Side-chain substitutions in a minibinder against a MerR family regulator

The starting design is an 86-residue minibinder, modelled with its first two helices lying against a MerR family transcriptional regulator from Rheinheimera. All structures and effects on binding described here come from computation, not experiment.

Target sequence: MYRIGQLAKLLNVSESILRFLEQQGVISPMREQSGYRYYSEDSKSRLEVILKAQQMGFSLKQIRSVQRQNHSSDQHPVDCQLLLPMLQQKLTEIDQQMWSLREQRQQIELLVSQLSTAEVTAQQTAS

Starting design: SDEEDEDELDEYITRIIRFELRANALGPNEVSPELARLLARLIAIMVFGGFDVRDEDDREDFEEAYEEAEEVLEEAEEEALRRRLQ

This is the structural model for those sequences.
């Protein structure tokens, strides 16, 4: 069981973002008798998945599509049978983006070379 | 439909989470009070204003605030990259 400050530190995020995610229904804290918020181990694990997947470029919709709705504390919150094809598709998308960027870089390099050659030729002719 | 509205809302939530993660990646010394205020403004638009993804004015208010925040964050990221390459 984690308090919001402990959870924020563990996940390296602001308490503000955790409160925001609570209000949006992404996480659901528990209340103790004192009224303080507590977050379960399941909530922490679900958040870890969300944050890591976001860093890898997955949307919240994609993350929700592979999460288990009801699971024991021993189970990972993500269904690995659903996760694998999602990861494979993301790799394909990343490869396509890398290829496109390499092509763009190559085209700019060519233009730089052409303009540099034209500048040298113009200087030699003017002299 | 309700499913399309949830998908749209998820995109706005995603953008706020990614903004937080990008700002944190700059390091503790690089996160400015300005970035913190801009994030708080994005959150306030969605929470306090009763953000309705179907309402064009609400979407425009968010996009305007996000463009402002994105510009500041991009400048900070470019500066951090320049330091690394030198």
């Amino acid at each position: 069981m984690y308090r919001i400050g402990q959870l924020a530190k563990l996940l390296n995020v602001s308490e503000s973002i955790l409160r925001f995610l609570e209000q949006q229904g992404v996480i659901s804290p528990m209340r103790e008798q004192s009224g303080y918020r507590y977050y379960s181990e399941d909530s922490k694990s679900r958040l870890e998945v969300i944050l890591k997947a976001q860093q890898m470029g997955f949307s919240l919709k994609q993350i929700r599509s592979v999460q288990r709705q009801n699971h024991s504390s021993d189970q990972h919150p993500v269904d690995c049978q659903l996760l694998l094809p999602m990861l494979q598709q993301k790799l394909t998308e990343i490869d396509q983006q890398m290829w496109s960027l390499r092509e763009q870089r190559q085209q700019i390099e060519l233009l730089v070379s052409q303009l540099s050659t034209a500048e040298v030729t113009a200087q030699q002719t003017a002299s | 439909s309700d499913e399309e509205d949830e998908d749209e809302l998820d995109e706005y939530i995603t953008r706020i989470i990614r903004f937080e993660l990008r700002a944190n990646a700059l390091g503790p010394n690089e996160v400015s009070p300005e970035l913190a205020r801009l994030l708080a403004r994005l959150i306030a638009i969605m929470v306090f204003g009763g953000f309705d993804v179907r309402d064009e004015d609400d979407r425009e208010d968010f996009e305007e605030a996000y463009e402002e925040a994105e510009e500041v964050l991009e400048e900070a990221e470019e500066e951090a990259l320049r330091r690394r390459l030198q």

In the binder's first helix, Asp7 and Asp10 form salt bridges with target Lys61 and Arg64. Binder Ile13, Ile16 and Ile17 cover a largely nonpolar patch that includes target Phe20, Leu21 and Leu60, while binder Thr14, Arg18, Glu20 and Asn24 hydrogen-bond to the target backbone. From the binder's second helix, Ile43, Met46 and Val47 converge on target Phe20. Substitutions are made in the binder, and each variant is compared with the baseline, the best design up to that point.

With N24Q introduced, predicted affinity falls, and the starting design remains the baseline. Binder Asn24, in the first helix, hydrogen-bonds to the backbone of target Asn12. Glutamine carries the same amide one carbon farther out, but the variant cannot be placed reliably on the target, so its contacts offer no explanation.

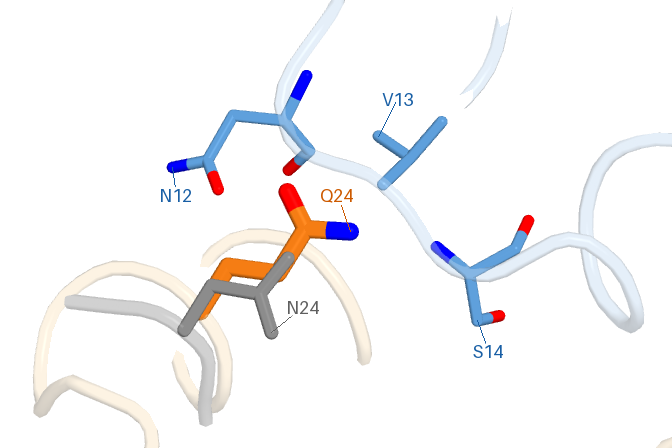
N24Q, overlaid on the baseline pose near target Asn12, Val13 and Ser14, with the old side chain gray, the new one orange and target residues blue. Only one of the repeated predictions is pictured each time, with dashes for its possible hydrogen bonds; only those that persist from model to model count as bonds in the text.

Following I16V+L21F+V47L, predicted binding is reduced. Binder Ile16 and Val47 both rest against target Phe20, and binder Leu21 only brushes the region around target Leu51. All three positions stay hydrophobic but change size, which may spoil the fit, although the variant has no dependable pose in which to check this.

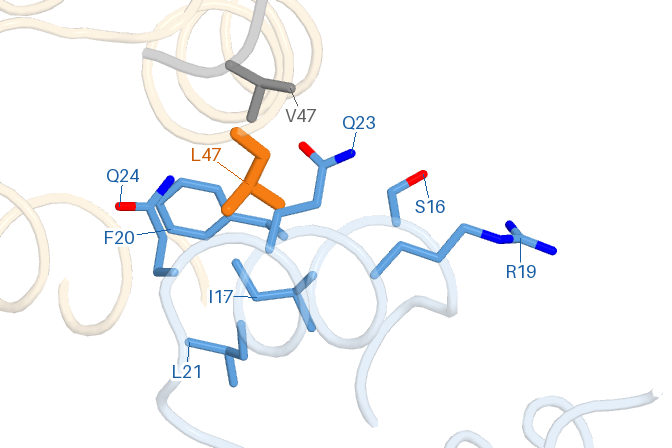
V47L, overlaid on the baseline pose near target Phe20, Gln23 and Gln24.

If D7A+I17T+L21V is introduced, binding is expected to suffer. Alanine cannot keep binder Asp7's salt bridge with target Lys61, threonine is smaller and more polar than the isoleucine that meets target Leu21, and valine shortens a marginal side chain. The binding mode becomes uncertain, and any of the three could be responsible.

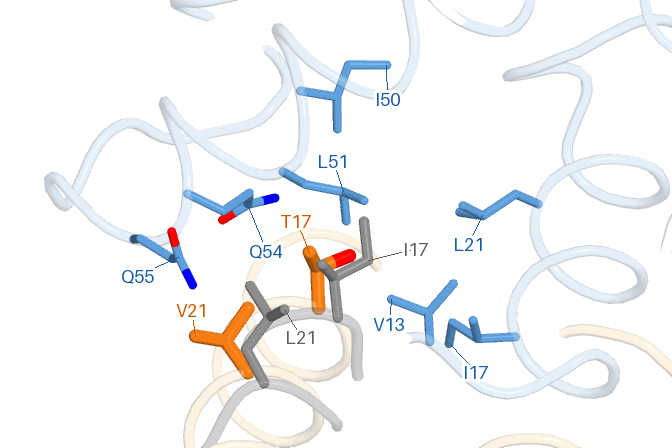
I17T+L21V, overlaid on the baseline pose near target Ile17, Leu21, Leu51 and Gln54.

I13T+I16V+E20Q seems to diminish modelled affinity. Both binder isoleucines contact target Phe20, and binder Glu20 hydrogen-bonds to the side chain and backbone of target Ser14. Less nonpolar surface and a neutral, weaker hydrogen-bond acceptor are plausible causes, but no trustworthy complex emerges.

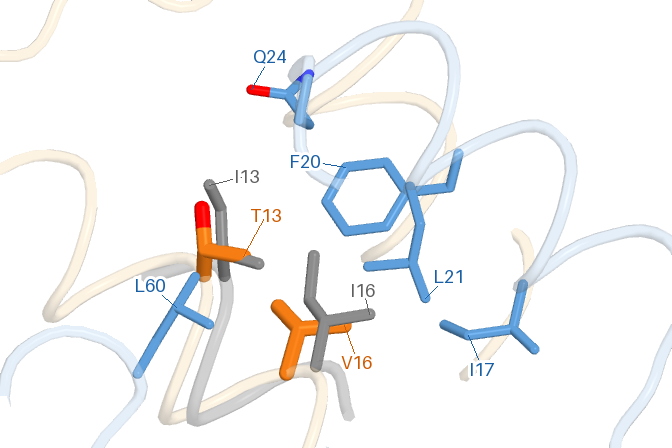
I13T+I16V, overlaid on the baseline pose near target Phe20, Leu21, Gln24 and Leu60.

The predicted consequence of I16Y+I17Y is weakened binding. These neighboring binder isoleucines lie against target Phe20 and Leu21, respectively. A pair of bulky rings with polar tips may not fit where compact branched side chains do, though the variant's placement is too doubtful to show a clash.

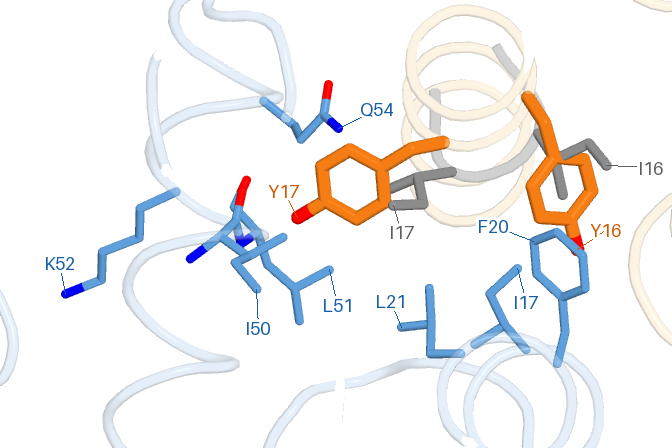
I16Y+I17Y, overlaid on the baseline pose near target Phe20, Leu21, Leu51 and Gln54.

With L9Q+I17A+I43V introduced, computed affinity drops, and the binder's position is unresolved. Binder Leu9 only grazes target Gln24, whereas binder Ile17 meets target Leu21 and Gln54, and binder Ile43 meets target Ser16 and Phe20. Trimming both isoleucines could leave gaps in the interface, but their effects cannot be separated from that of the new glutamine.

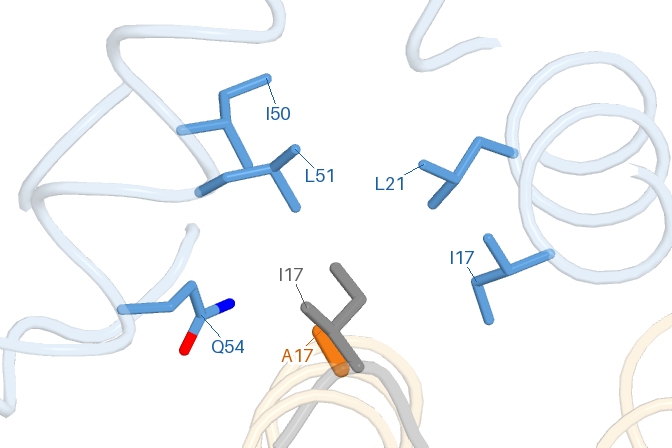
I17A, overlaid on the baseline pose near target Leu21, Ile50, Leu51 and Gln54.

Following R18L+E20R+N24E, modelled binding is reduced, with no credible pose. Leucine cannot reproduce binder Arg18's hydrogen bonds to target Gln54 and the backbone of target Gly57 and Phe58. The other substitutions put a positive charge opposite target Ser14 and remove the amide facing target Asn12. Disturbing so many polar contacts may account for the loss.

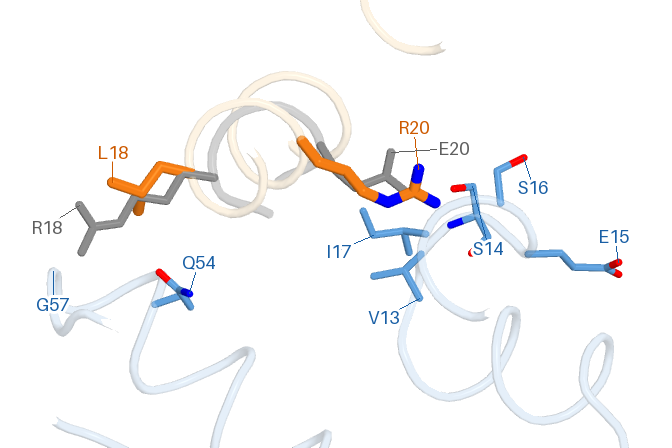
R18L+E20R, overlaid on the baseline pose near target Ser14, Ser16, Gln54 and Gly57.

If D7N+E11K+I43M is introduced, the prediction is impaired binding. Binder Asp7 loses the charge that pairs with target Lys61, binder Glu11 turns positive beside target Ser59, and a flexible methionine replaces the isoleucine against target Phe20. A less acidic helix may suit this basic stretch of the target poorly, but the variant yields no reliable structure, and the starting design stays the baseline.

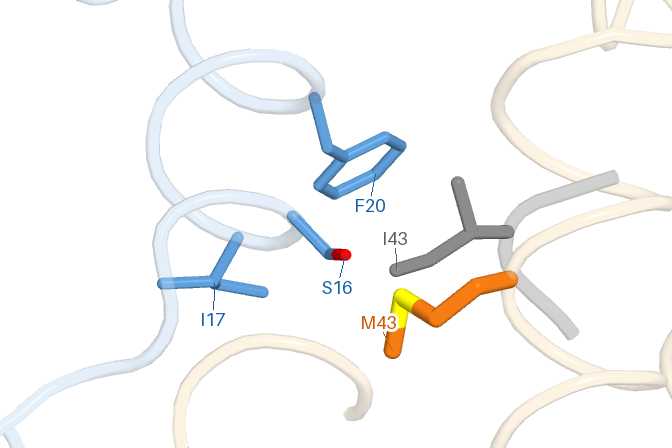
I43M, overlaid on the baseline pose near target Ser16, Ile17 and Phe20.

V47T seems to enhance predicted affinity, and this variant becomes the baseline. Like the valine it replaces in the binder's second helix, threonine contacts target Phe20 and Gln23. It keeps the branched shape while exchanging a methyl for a hydroxyl, which may suit the partly polar edge of the patch. No new hydrogen bond appears, so the contacts leave the gain unexplained.

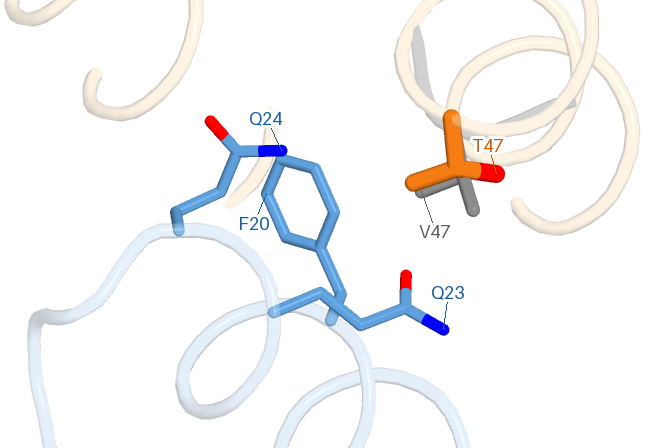
V47T beside target Phe20, Gln23 and Gln24.

The computed consequence of R18K is weakened binding, and arginine is retained. Binder Arg18 hydrogen-bonds to target Gln54 and the backbone of target Gly57 and Phe58, whereas lysine scarcely reaches them. Since both side chains are positive, this position appears to depend on well-placed hydrogen bonds more than on charge.

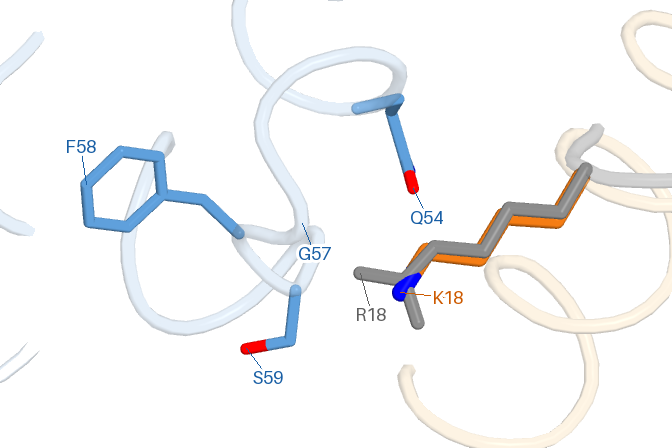
R18K beside target Gln54, Gly57, Phe58 and Ser59.

With N24Q introduced into the Thr47 baseline, predicted affinity rises, and the substitution is carried forward. The hydrogen bond to the backbone of target Asn12 gives way to glancing contact with target Asn12, Val13 and Ser14, which does not explain an improvement. The same substitution is unfavorable in the starting design, so its computed effect depends on the surrounding sequence.

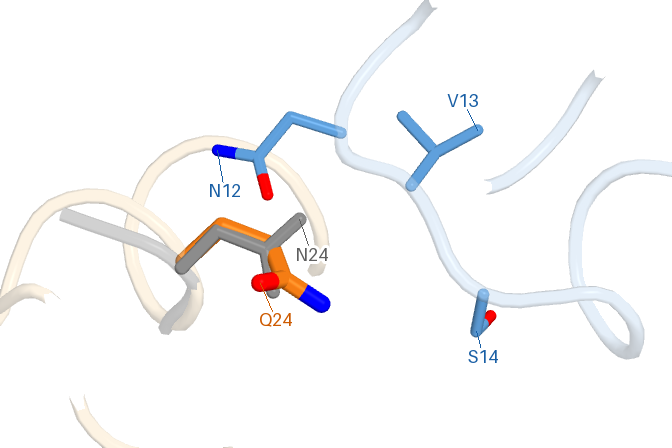
N24Q beside target Asn12, Val13 and Ser14.

Following T14D+R18Q, modelled binding is enhanced, and both substitutions enter the baseline. Binder Asp14 keeps the hydrogen bonds that threonine by now makes to target Gln54 and the backbone of target Leu60, and adds close contact with target Ser59 and Leu60. Binder Gln18 gives up arginine's bonds to target Gly57 and Phe58 but engages both the side chain and backbone of target Gln54. Binder Glu20 also gains contact with target Ser14. A carboxylate is a good partner for a backbone NH, and an amide can both donate and accept hydrogen bonds, but neither substitution can be credited alone.

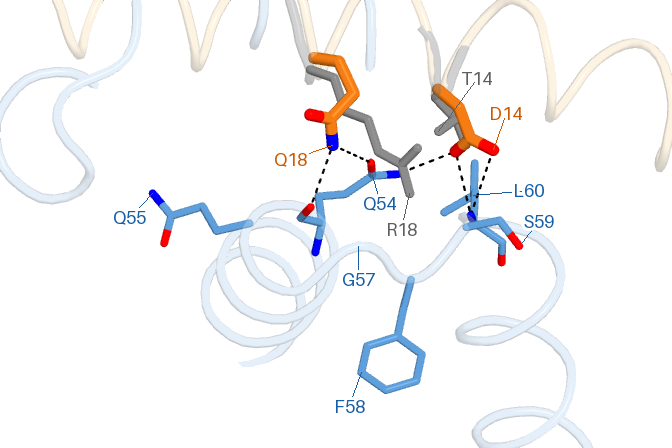
T14D+R18Q beside target Gln54, Gly57, Phe58, Ser59 and Leu60.

If Q24Y+M46I is introduced, binding is expected to be greatly impaired, and the baseline stands. Binder Tyr24 extends glutamine's contact with target Asn12 and Val13 to Ser14, and binder Ile46 still meets target Phe20. Binder Ile17 gains contact with target Leu60, but binder Glu20 no longer lies closely against target Val13 and Ser14. The ring may crowd Glu20 away from this loop, although the stiffer, branched residue at position 46 could also contribute.

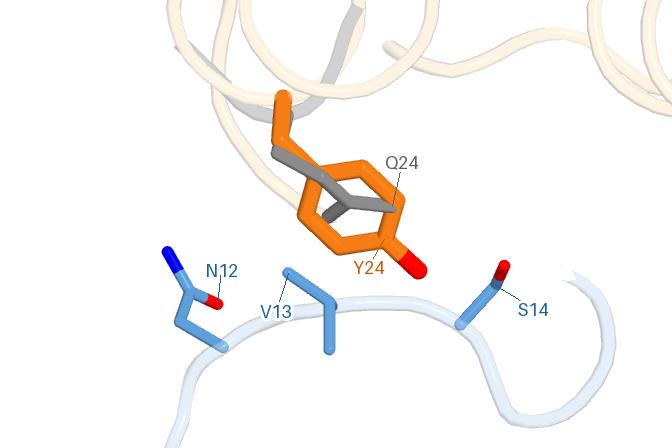
Q24Y beside target Asn12, Val13 and Ser14.

I16E seems to diminish predicted affinity sharply, leaving the binder without a well-defined position. Binder Ile16 lies against the ring of target Phe20. Glutamate there would trade hydrophobic contact for a charge that is costly to strip of water, a likely reason for so large a loss from a single substitution.

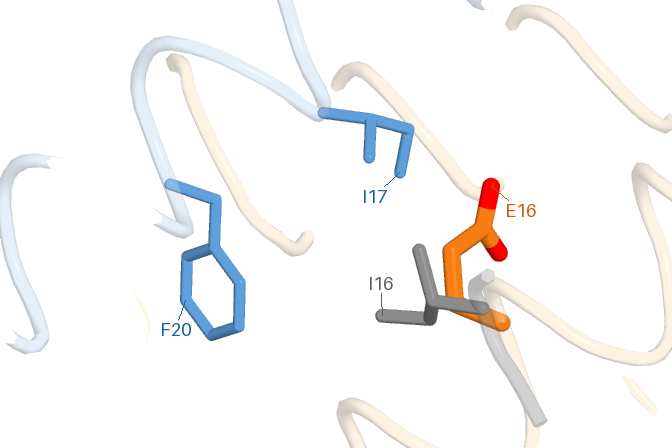
I16E, overlaid on the baseline pose near target Ile17 and Phe20.

The modelled consequence of I17V+I43V is greatly weakened binding. Each side chain is shortened by one carbon. Binder Val17 still touches target Gln54 but loses target Leu21, and binder Val43 keeps target Phe20 but loses target Ser16. The reach of isoleucine thus appears to matter at one or both positions.

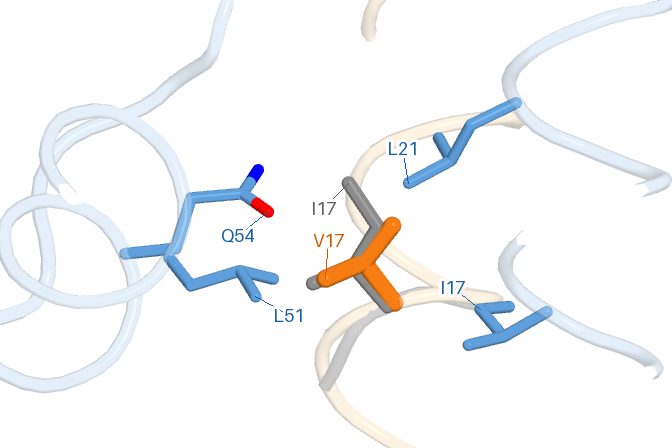
I17V beside target Ile17, Leu21, Leu51 and Gln54.

With D14T+A40G+T47V introduced, computed affinity falls steeply, and the pose becomes unreliable. This variant undoes two retained substitutions, one facing target Ser59 and Leu60, the other target Phe20 and Gln23. Binder Ala40 has no lasting contact with the target, but glycine could loosen the second helix. The individual contributions are unknown, and the baseline is unchanged.

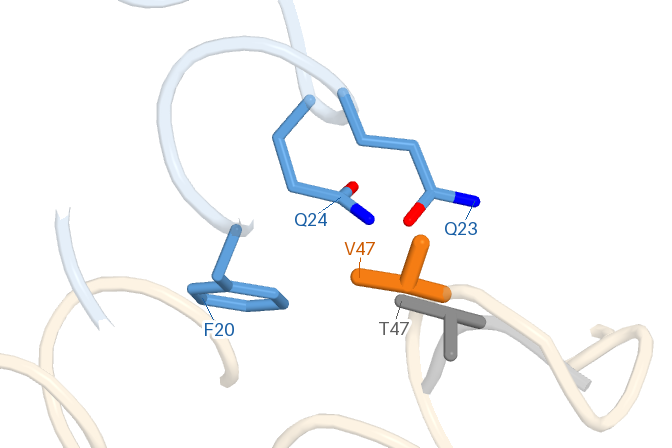
T47V, overlaid on the baseline pose near target Phe20, Gln23 and Gln24.

Following L9R+D10M+A23M, predicted binding is enhanced, and all three substitutions are kept. Binder Arg9 hydrogen-bonds to target Gln24, which leucine only skims. Binder Met10 gives up aspartate's salt bridge with target Arg64 but lies along target Leu60, Lys61 and Arg64, plausibly using the nonpolar stems of the basic side chains. Binder Met23, like alanine, makes no persistent contact. Elsewhere, binder Ile17 gains target Leu60 and binder Gln24 loses target Val13. The improvement belongs to the group as a whole.

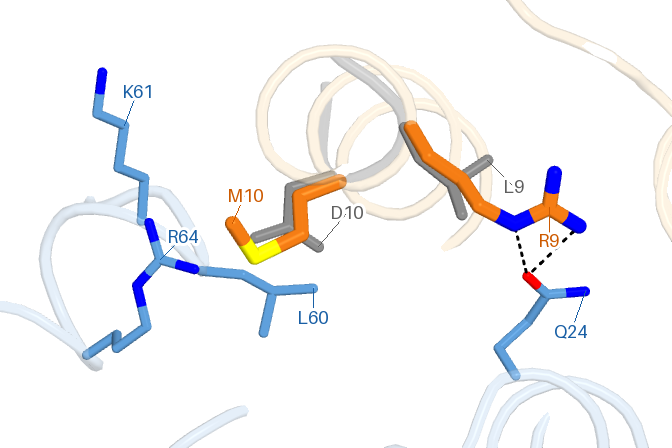
L9R+D10M beside target Gln24, Leu60, Lys61 and Arg64.

This variant, L9R+D10M+T14D+R18Q+A23M+N24Q+V47T relative to the starting design, is the best overall. It is predicted to bind far better than the start, with a confidently modelled interface.

Final design: SDEEDEDERMEYIDRIIQFELRMQALGPNEVSPELARLLARLIAIMTFGGFDVRDEDDREDFEEAYEEAEEVLEEAEEEALRRRLQ

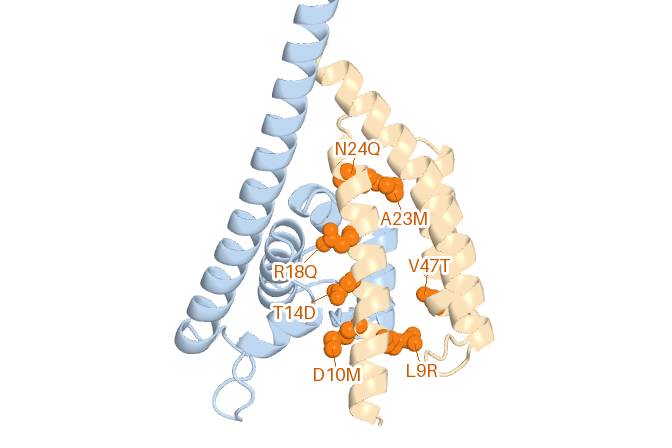
The whole final complex, with the target pale blue, the binder pale orange and side chains that differ from the start as orange spheres.

The predictions favor a binder that covers target Phe20, Leu21 and Leu60 with well-fitted aliphatic side chains: isoleucine at binder positions 13, 16, 17 and 43, and methionine at 46. They argue against an acid at 16 and against shortening 17 and 43 together. Variants that put aromatic rings at 16 and 17 also fare worse, though with uncertain poses.

Around this core, the predictions favor polar side chains with suitable reach. Binder Asp14 and Gln18 together engage target Gln54 and the backbone of target Leu60, binder Glu20 bonds to target Ser14, and binder Thr47 sits beside target Gln23. Lysine is a poor replacement for arginine at 18. Glutamine at 24 is favored only once Thr47 is present, and tyrosine there is disfavored in combination with Ile46. Near the start of the first helix, the preferred design keeps Asp7 paired with target Lys61, uses Arg9 to reach target Gln24, and lays Met10 along target Leu60, Lys61 and Arg64 in place of a salt bridge.